Interviewer: The target is bacterial adenylate kinase: MAQDKIILGFVGLPASGKGTSAEYFQKKYGASTYRFSTMLSDLIKRMYLENNRDNLIKMSEAIRSTFGEDTMAKVMAKDAESDTNNIIVVDGIRRMADIEYLSKLPNFVLIEIFADPHTRYDRITKRSEKSDDKTKTFEQFMEDHKRSTEISIPEVASHATEHIDNNGTTDNLEKNLDEILKKYSNLS

The starting minibinder is: ENKVYSKMFRYKLKEGWLDVWPKEKNGKLYVDYEIFSKEPDMEEVKKYVEKAIKDFKEYVKKLKEAQ

Computed backbone of the complex, before any changes:
Amino acid sequence: MAQDKIILGFVGLPASGKGTSAEYFQKKYGASTYRFSTMLSDLIKRMYLENNRDNLIKMSEAIRSTFGEDTMAKVMAKDAESDTNNIIVVDGIRRMADIEYLSKLPNFVLIEIFADPHTRYDRITKRSEKSDDKTKTFEQFMEDHKRSTEISIPEVASHATEHIDNNGTTDNLEKNLDEILKKYSNLS
Amino acid sequence: ENKVYSKMFRYKLKEGWLDVWPKEKNGKLYVDYEIFSKEPDMEEVKKYVEKAIKDFKEYVKKLKEAQ
């Protein structure tokens, strides 16, 4: 059972394809999906609070200051480890603290999904659901990397054991994802 | 001949990280870089961009020789 279970963590910059990769495993292989932001939003909803950025920050700070800076990382690793599904996906990894406990699990594989900045920019501008993103210049997009939520992603990615170049097609991404699953699991 | 060659190079800065994206298309070199640092040392960045270009040219040379 433990040898057939795999926990896949995805890290990458916005529009690199990490969300698409998580969705692929969920749809094709029935993977259980976990996100750090979902843990916070679930608590916010359970308390009948507005699910907005300010409350997510307040909830995160309250938990960390009261119960420890590593509390959410411990929860993520325990949830992933106790899930009985053979394939577990962890999304929303942005900091080294996020993988502190996950990386100690023998069946955890950290995967970087990367694409050049022009590829990522083209993907964001084609997503017409966000009108702000549609009107950004490339220079404005490149300035967004100084945001605290993105600045540590390369450090985490430097610890990945797998790296997928997603400058090409969705079919190529899916092929690379299938090969990773085959490499690390007995489920193929 | 009309191939596009590209490779990402990642460097740890004294404070932060740097990704360099050299690309060769139709014999012309294009270089983008992304700085993940609040207060980057631009002399350090320049040094790594130049290193990435040098290493990229060697990478492309090896790929062309393997064809």

Designer: All structures and binding effects here are computed predictions, not measurements.

Interviewer: The binder's Glu34 touches target Pro117 and Met142, hydrogen-bonds to His145 and forms a salt bridge with Arg120. True or false: with leucine in place of Glu34, binding weakens.

Designer: False; predicted binding improves, and this becomes the parent sequence. Leucine loses the polar bonds but rests against target Met142 and His145, so nonpolar packing may compensate in this setting.

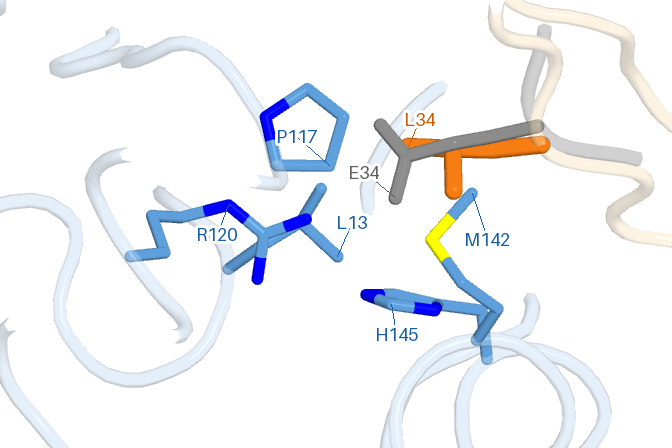
Leucine (orange) in place of Glu34 (gray), with target residues including Arg120, Met142 and His145 in blue. Each close-up shows one of several predicted models, with close polar atoms joined by dashes; some don't hold up in repeat predictions, and the text doesn't count them.

Interviewer: Binder Phe36 contacts target Leu13, His145, Ile151 and Pro154, while Lys38 grazes target Lys146 and Ile151. With threonine in place of Leu34, methionine in place of Phe36 and arginine in place of Lys38, how well does it bind?

Designer: Probably far less well. No reliable bound arrangement emerges, and no single mutation can be blamed.

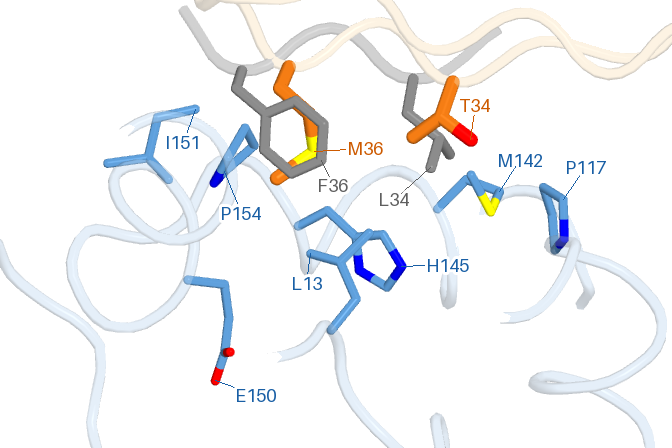
Binder Met36 and Thr34 near target Leu13, Met142 and His145.

Interviewer: My colleague thinks methionine in place of Leu34, against target Met142 and His145, weakens binding. Is that so?

Designer: No, predicted binding is comparable, and leucine stays. Methionine also reaches target Pro117, apparently to little benefit.

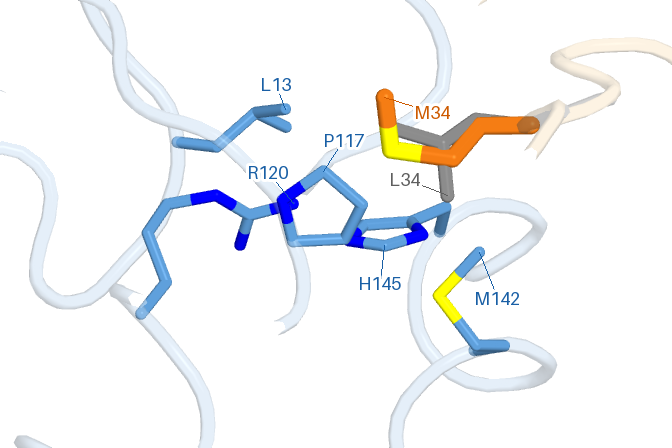
Methionine in place of Leu34, near target Pro117, Met142 and His145.

Interviewer: True or false: leucine in place of Phe36, whose ring meets target Leu13, His145, Ile151 and Pro154, weakens binding.

Designer: True, and the predicted loss is large. Leucine keeps target His145 and Pro154 but misses Leu13 and Ile151, suggesting it is too small to span this mostly hydrophobic patch.

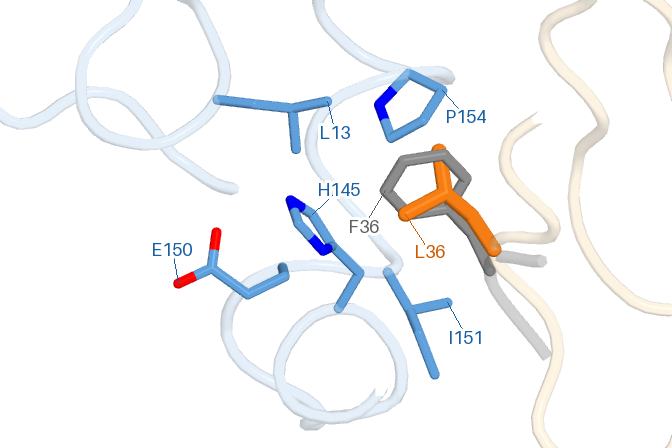
Leucine in place of Phe36, near target Leu13, His145 and Pro154.

Interviewer: With methionine in place of Lys38, which only brushes target Lys146 and Ile151, how does the candidate bind?

Designer: Probably much more poorly, with no dependable placement on the target. Such light contacts don't explain the loss.

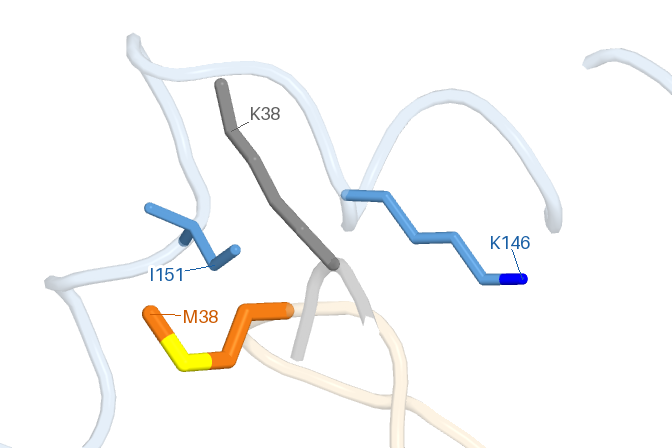
Methionine in place of Lys38, overlaid on the parent's pose beside target Lys146 and Ile151.

Interviewer: Binder Asp32 hydrogen-bonds to target His118 and lies near the target's similarly charged Asp116. Is my colleague right to expect poorer binding with asparagine in place of Asp32?

Designer: Yes, according to the prediction. Asparagine keeps the hydrogen bond and removes the like-charge pairing, so perhaps a charged carboxylate is simply the better partner for that histidine.

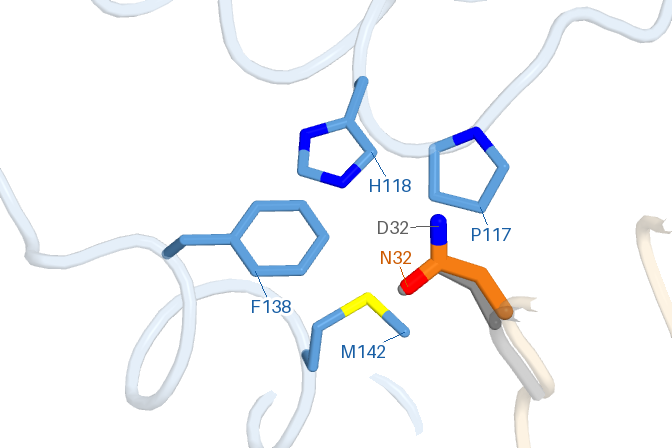
Asparagine in place of Asp32, near target Pro117 and His118.

Interviewer: True or false: tyrosine in place of Phe36, on the target patch around Leu13 and His145, reduces binding.

Designer: True, it is predicted to bind less well. The ring retains target Leu13, Ile151 and Pro154 but loses His145, possibly shifting to accommodate the hydroxyl.

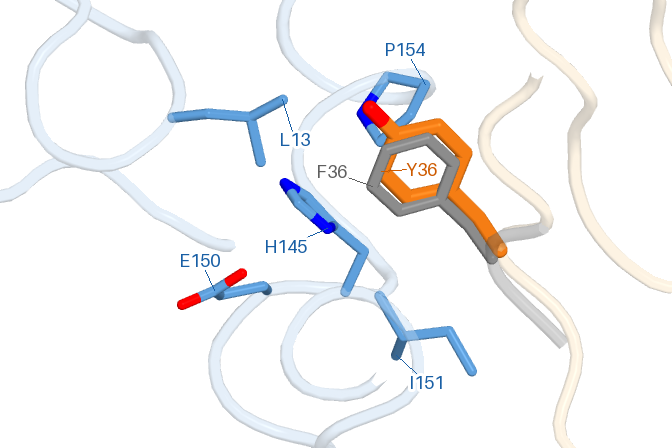
Tyrosine in place of Phe36, near target His145, Ile151 and Pro154.

Interviewer: How does it bind with isoleucine in place of Phe36, on that same patch?

Designer: Probably far less well than the parent sequence. Isoleucine also keeps target Leu13, Ile151 and Pro154 without His145. A short, branched side chain seems a poor substitute for a flat ring.

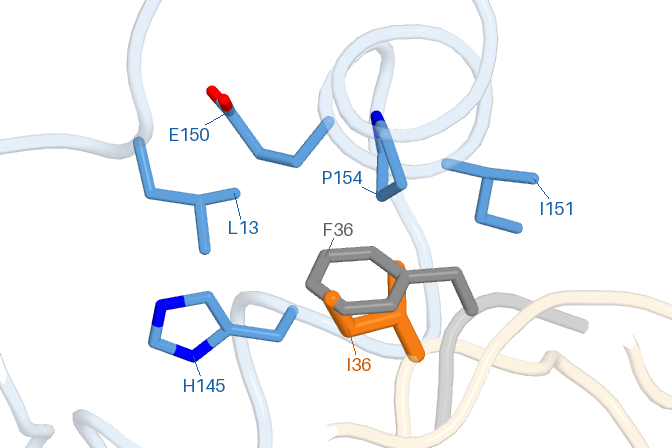
Isoleucine in place of Phe36, near target Leu13, His145 and Ile151.

Interviewer: Ser37, in a binder loop, lightly touches target Lys146 and Ile151. My colleague expects glutamine in place of Ser37 to hurt binding. Do you agree?

Designer: Yes, predicted binding falls sharply, and no convincing complex forms. The loop may lack room for a longer side chain, though the contacts don't establish that.

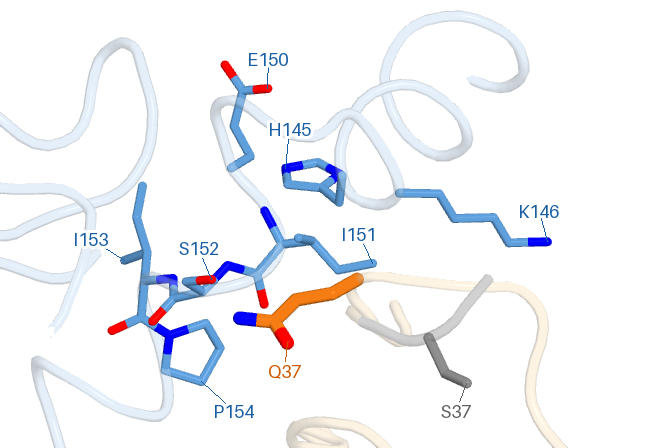
Glutamine in place of Ser37, overlaid on the parent's pose near target Lys146 and Ile151.

Interviewer: True or false: tryptophan in place of Tyr33, which just grazes target Met142, weakens binding.

Designer: True, by a wide predicted margin, leaving the binder's position uncertain. The larger ring might disturb the strand carrying binder residues 32, 34 and 36.

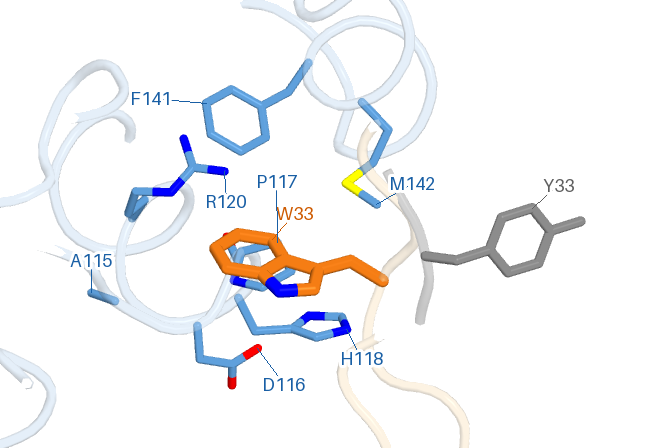
Tryptophan in place of Tyr33, overlaid on the parent's pose near target Pro117 and Met142.

Interviewer: Binder Arg10 starts out salt-bridged to target Glu112 and touching Pro154. Take valine in place of Arg10, alanine in place of Asp32, the partner of target His118, and leucine in place of Phe36 on the hydrophobic patch. How well does that bind?

Designer: Probably far worse, with no trustworthy arrangement. Leucine at 36 is already costly alone, so the effects of the other mutations are unclear.

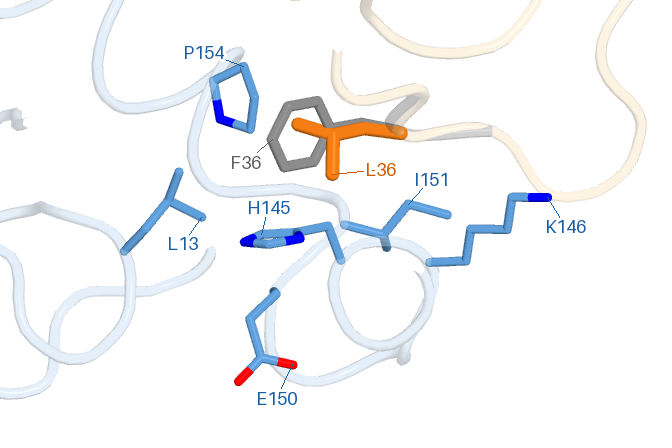
Leucine in place of Phe36, overlaid on the parent's pose near target Leu13 and Ile151.

Interviewer: Along the strand facing target His118, Met142 and His145, consider asparagine in place of Asp32, alanine in place of Leu34 and tyrosine in place of Phe36. Is binding poorer, as my colleague thinks?

Designer: Yes, far poorer in the prediction, without a credible complex. The mutations at 32 and 36 each hurt alone, and alanine may remove further packing.

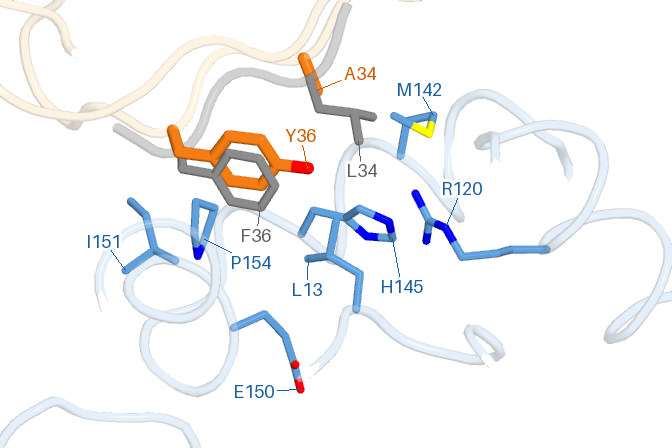
Binder Tyr36 and Ala34 near target Met142, His145 and Ile151.

Interviewer: Binder Met8 makes only glancing contact with target Glu112 and Phe114. True or false: arginine in place of Met8 weakens binding.

Designer: False; predicted binding improves, making this the parent sequence. Arginine forms a salt bridge with target Glu112 and lies against Phe114, while binder Trp17 gains a hydrogen bond to target Glu155. Fuller engagement of that target strand plausibly helps.

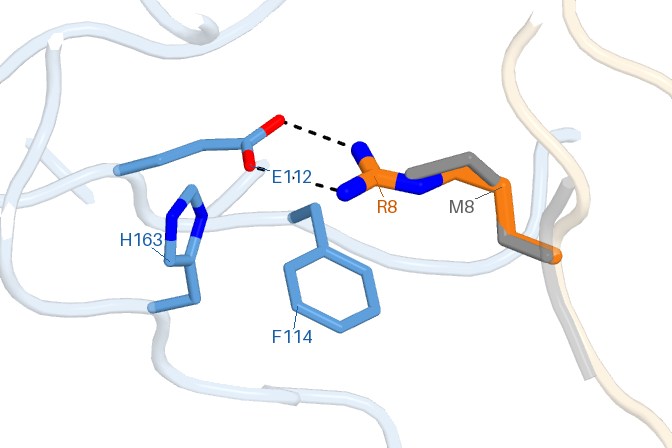
Arginine in place of Met8, near target Glu112, Phe114 and His163.

Interviewer: Binder Lys12 pairs with target Glu155, Trp21 covers target residues 114 to 117, and Leu34 meets target Met142 and His145. How is binding with arginine in place of Lys12, leucine in place of Trp21 and glutamate in place of Leu34?

Designer: Probably weaker. Glu34 regains its polar bonds, but Arg12 scarcely reaches target Glu155, and Leu21 loses target Ala115 and Asp116. Binder Lys23 loses its salt bridge to target Asp116, and Phe36 its contact with target Ile151. Together, these losses may outweigh the gain.

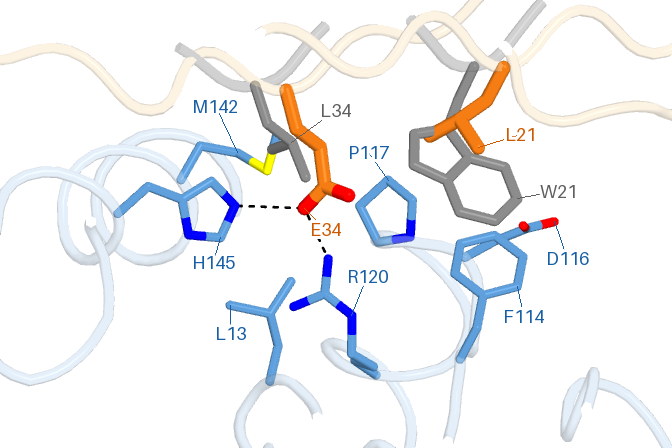
Binder Glu34 and Leu21 near target Phe114, Pro117 and Arg120.

Interviewer: Take glutamine in place of Asp19, glutamate in place of Leu34 and alanine in place of Leu63. Of these, only Leu34 steadily touches the target, at Met142 and His145. My colleague expects poorer binding. Your opinion?

Designer: No, it is predicted to bind more strongly, and all three mutations enter the parent sequence. Glu34 again bonds to target Arg120 and His145, Gln19 skims target Leu13, Glu112 and Pro154, and Ala63, in the binder's helix, makes no steady contact. Binder Arg10 gains target Ala157, though the Trp17 hydrogen bond and Lys23 salt bridge disappear. Removing the negative charge at 19 might help near target Glu112, but no mutation can take sole credit.

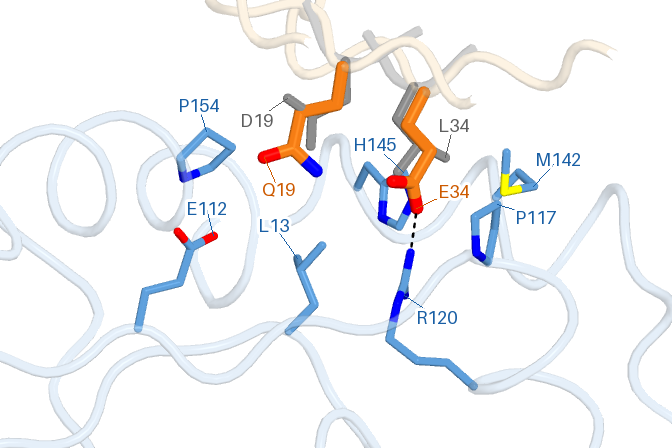
Binder Glu34 and Gln19 near target Glu112, Arg120 and His145.

Interviewer: True or false: methionine in place of Glu34, now bonded to target Arg120 and His145, weakens binding.

Designer: True, as modelled. Methionine touches target Pro117, Met142 and His145 without those bonds. Binder Lys12, Trp17 and Lys23 recover polar contacts, while Arg10 loses target Ala157. Since leucine beats glutamate earlier and methionine matches leucine, the preference here seems to depend on the surrounding sequence.

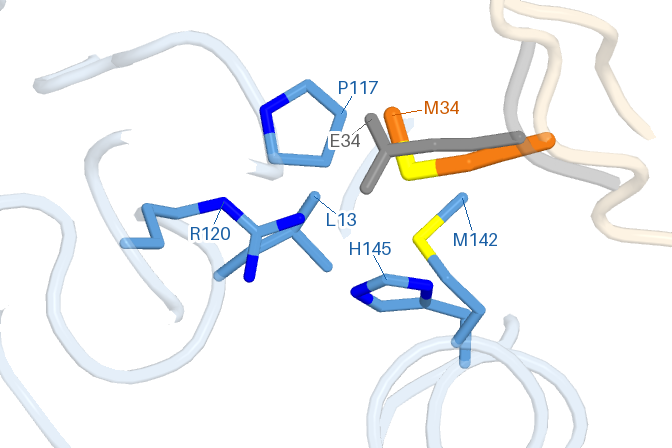
Methionine in place of Glu34, near target Arg120, Met142 and His145.

Interviewer: With phenylalanine in place of Arg8, which engages target Glu112 and Phe114, how does the candidate bind?

Designer: Probably about as well, so arginine stays. The salt bridge goes, contact with target Phe114 remains, and binder Gln19 settles against target Pro154. Packing may therefore matter more than charge at position 8.

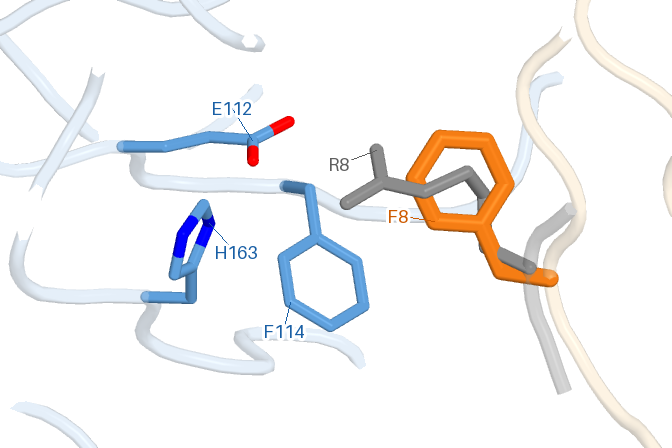
Phenylalanine in place of Arg8, near target Glu112 and Phe114.

Interviewer: Which candidate is best overall?

Designer: The one with arginine in place of Met8, glutamine in place of Asp19 and alanine in place of Leu63, with Glu34 restored. It is predicted to bind far better than the start, with a confidently modelled interface: ENKVYSKRFRYKLKEGWLQVWPKEKNGKLYVDYEIFSKEPDMEEVKKYVEKAIKDFKEYVKKAKEAQ

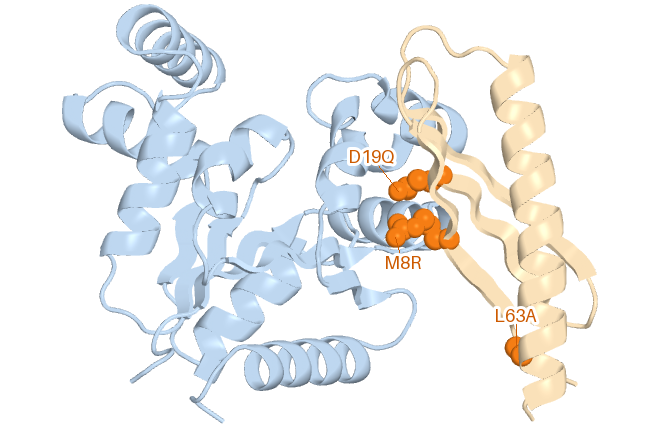
The final complex, with the target pale blue, the binder pale orange and side chains differing from the start as orange spheres.

Interviewer: What does this target want from a binder?

Designer: The predictions most clearly favor phenylalanine at binder position 36, spanning target Leu13, His145, Ile151 and Pro154. They favor aspartate at 32 beside target His118, and arginine or phenylalanine at 8 against target Phe114. At 34, glutamate bonded to target Arg120 and His145 suits the final sequence, although leucine does better in the starting one.

The modelled interface also rests on binder Trp21 over target residues 114 to 117, Trp17 against target Pro154, Glu155 and Ser158, and Arg10 paired with target Glu112, though none is varied alone.

The predictions argue against leucine, isoleucine or tyrosine at 36 and asparagine at 32. They also warn against treating lightly touching residues as free to change: tryptophan at 33, glutamine at 37 and methionine at 38 each bring a large predicted loss.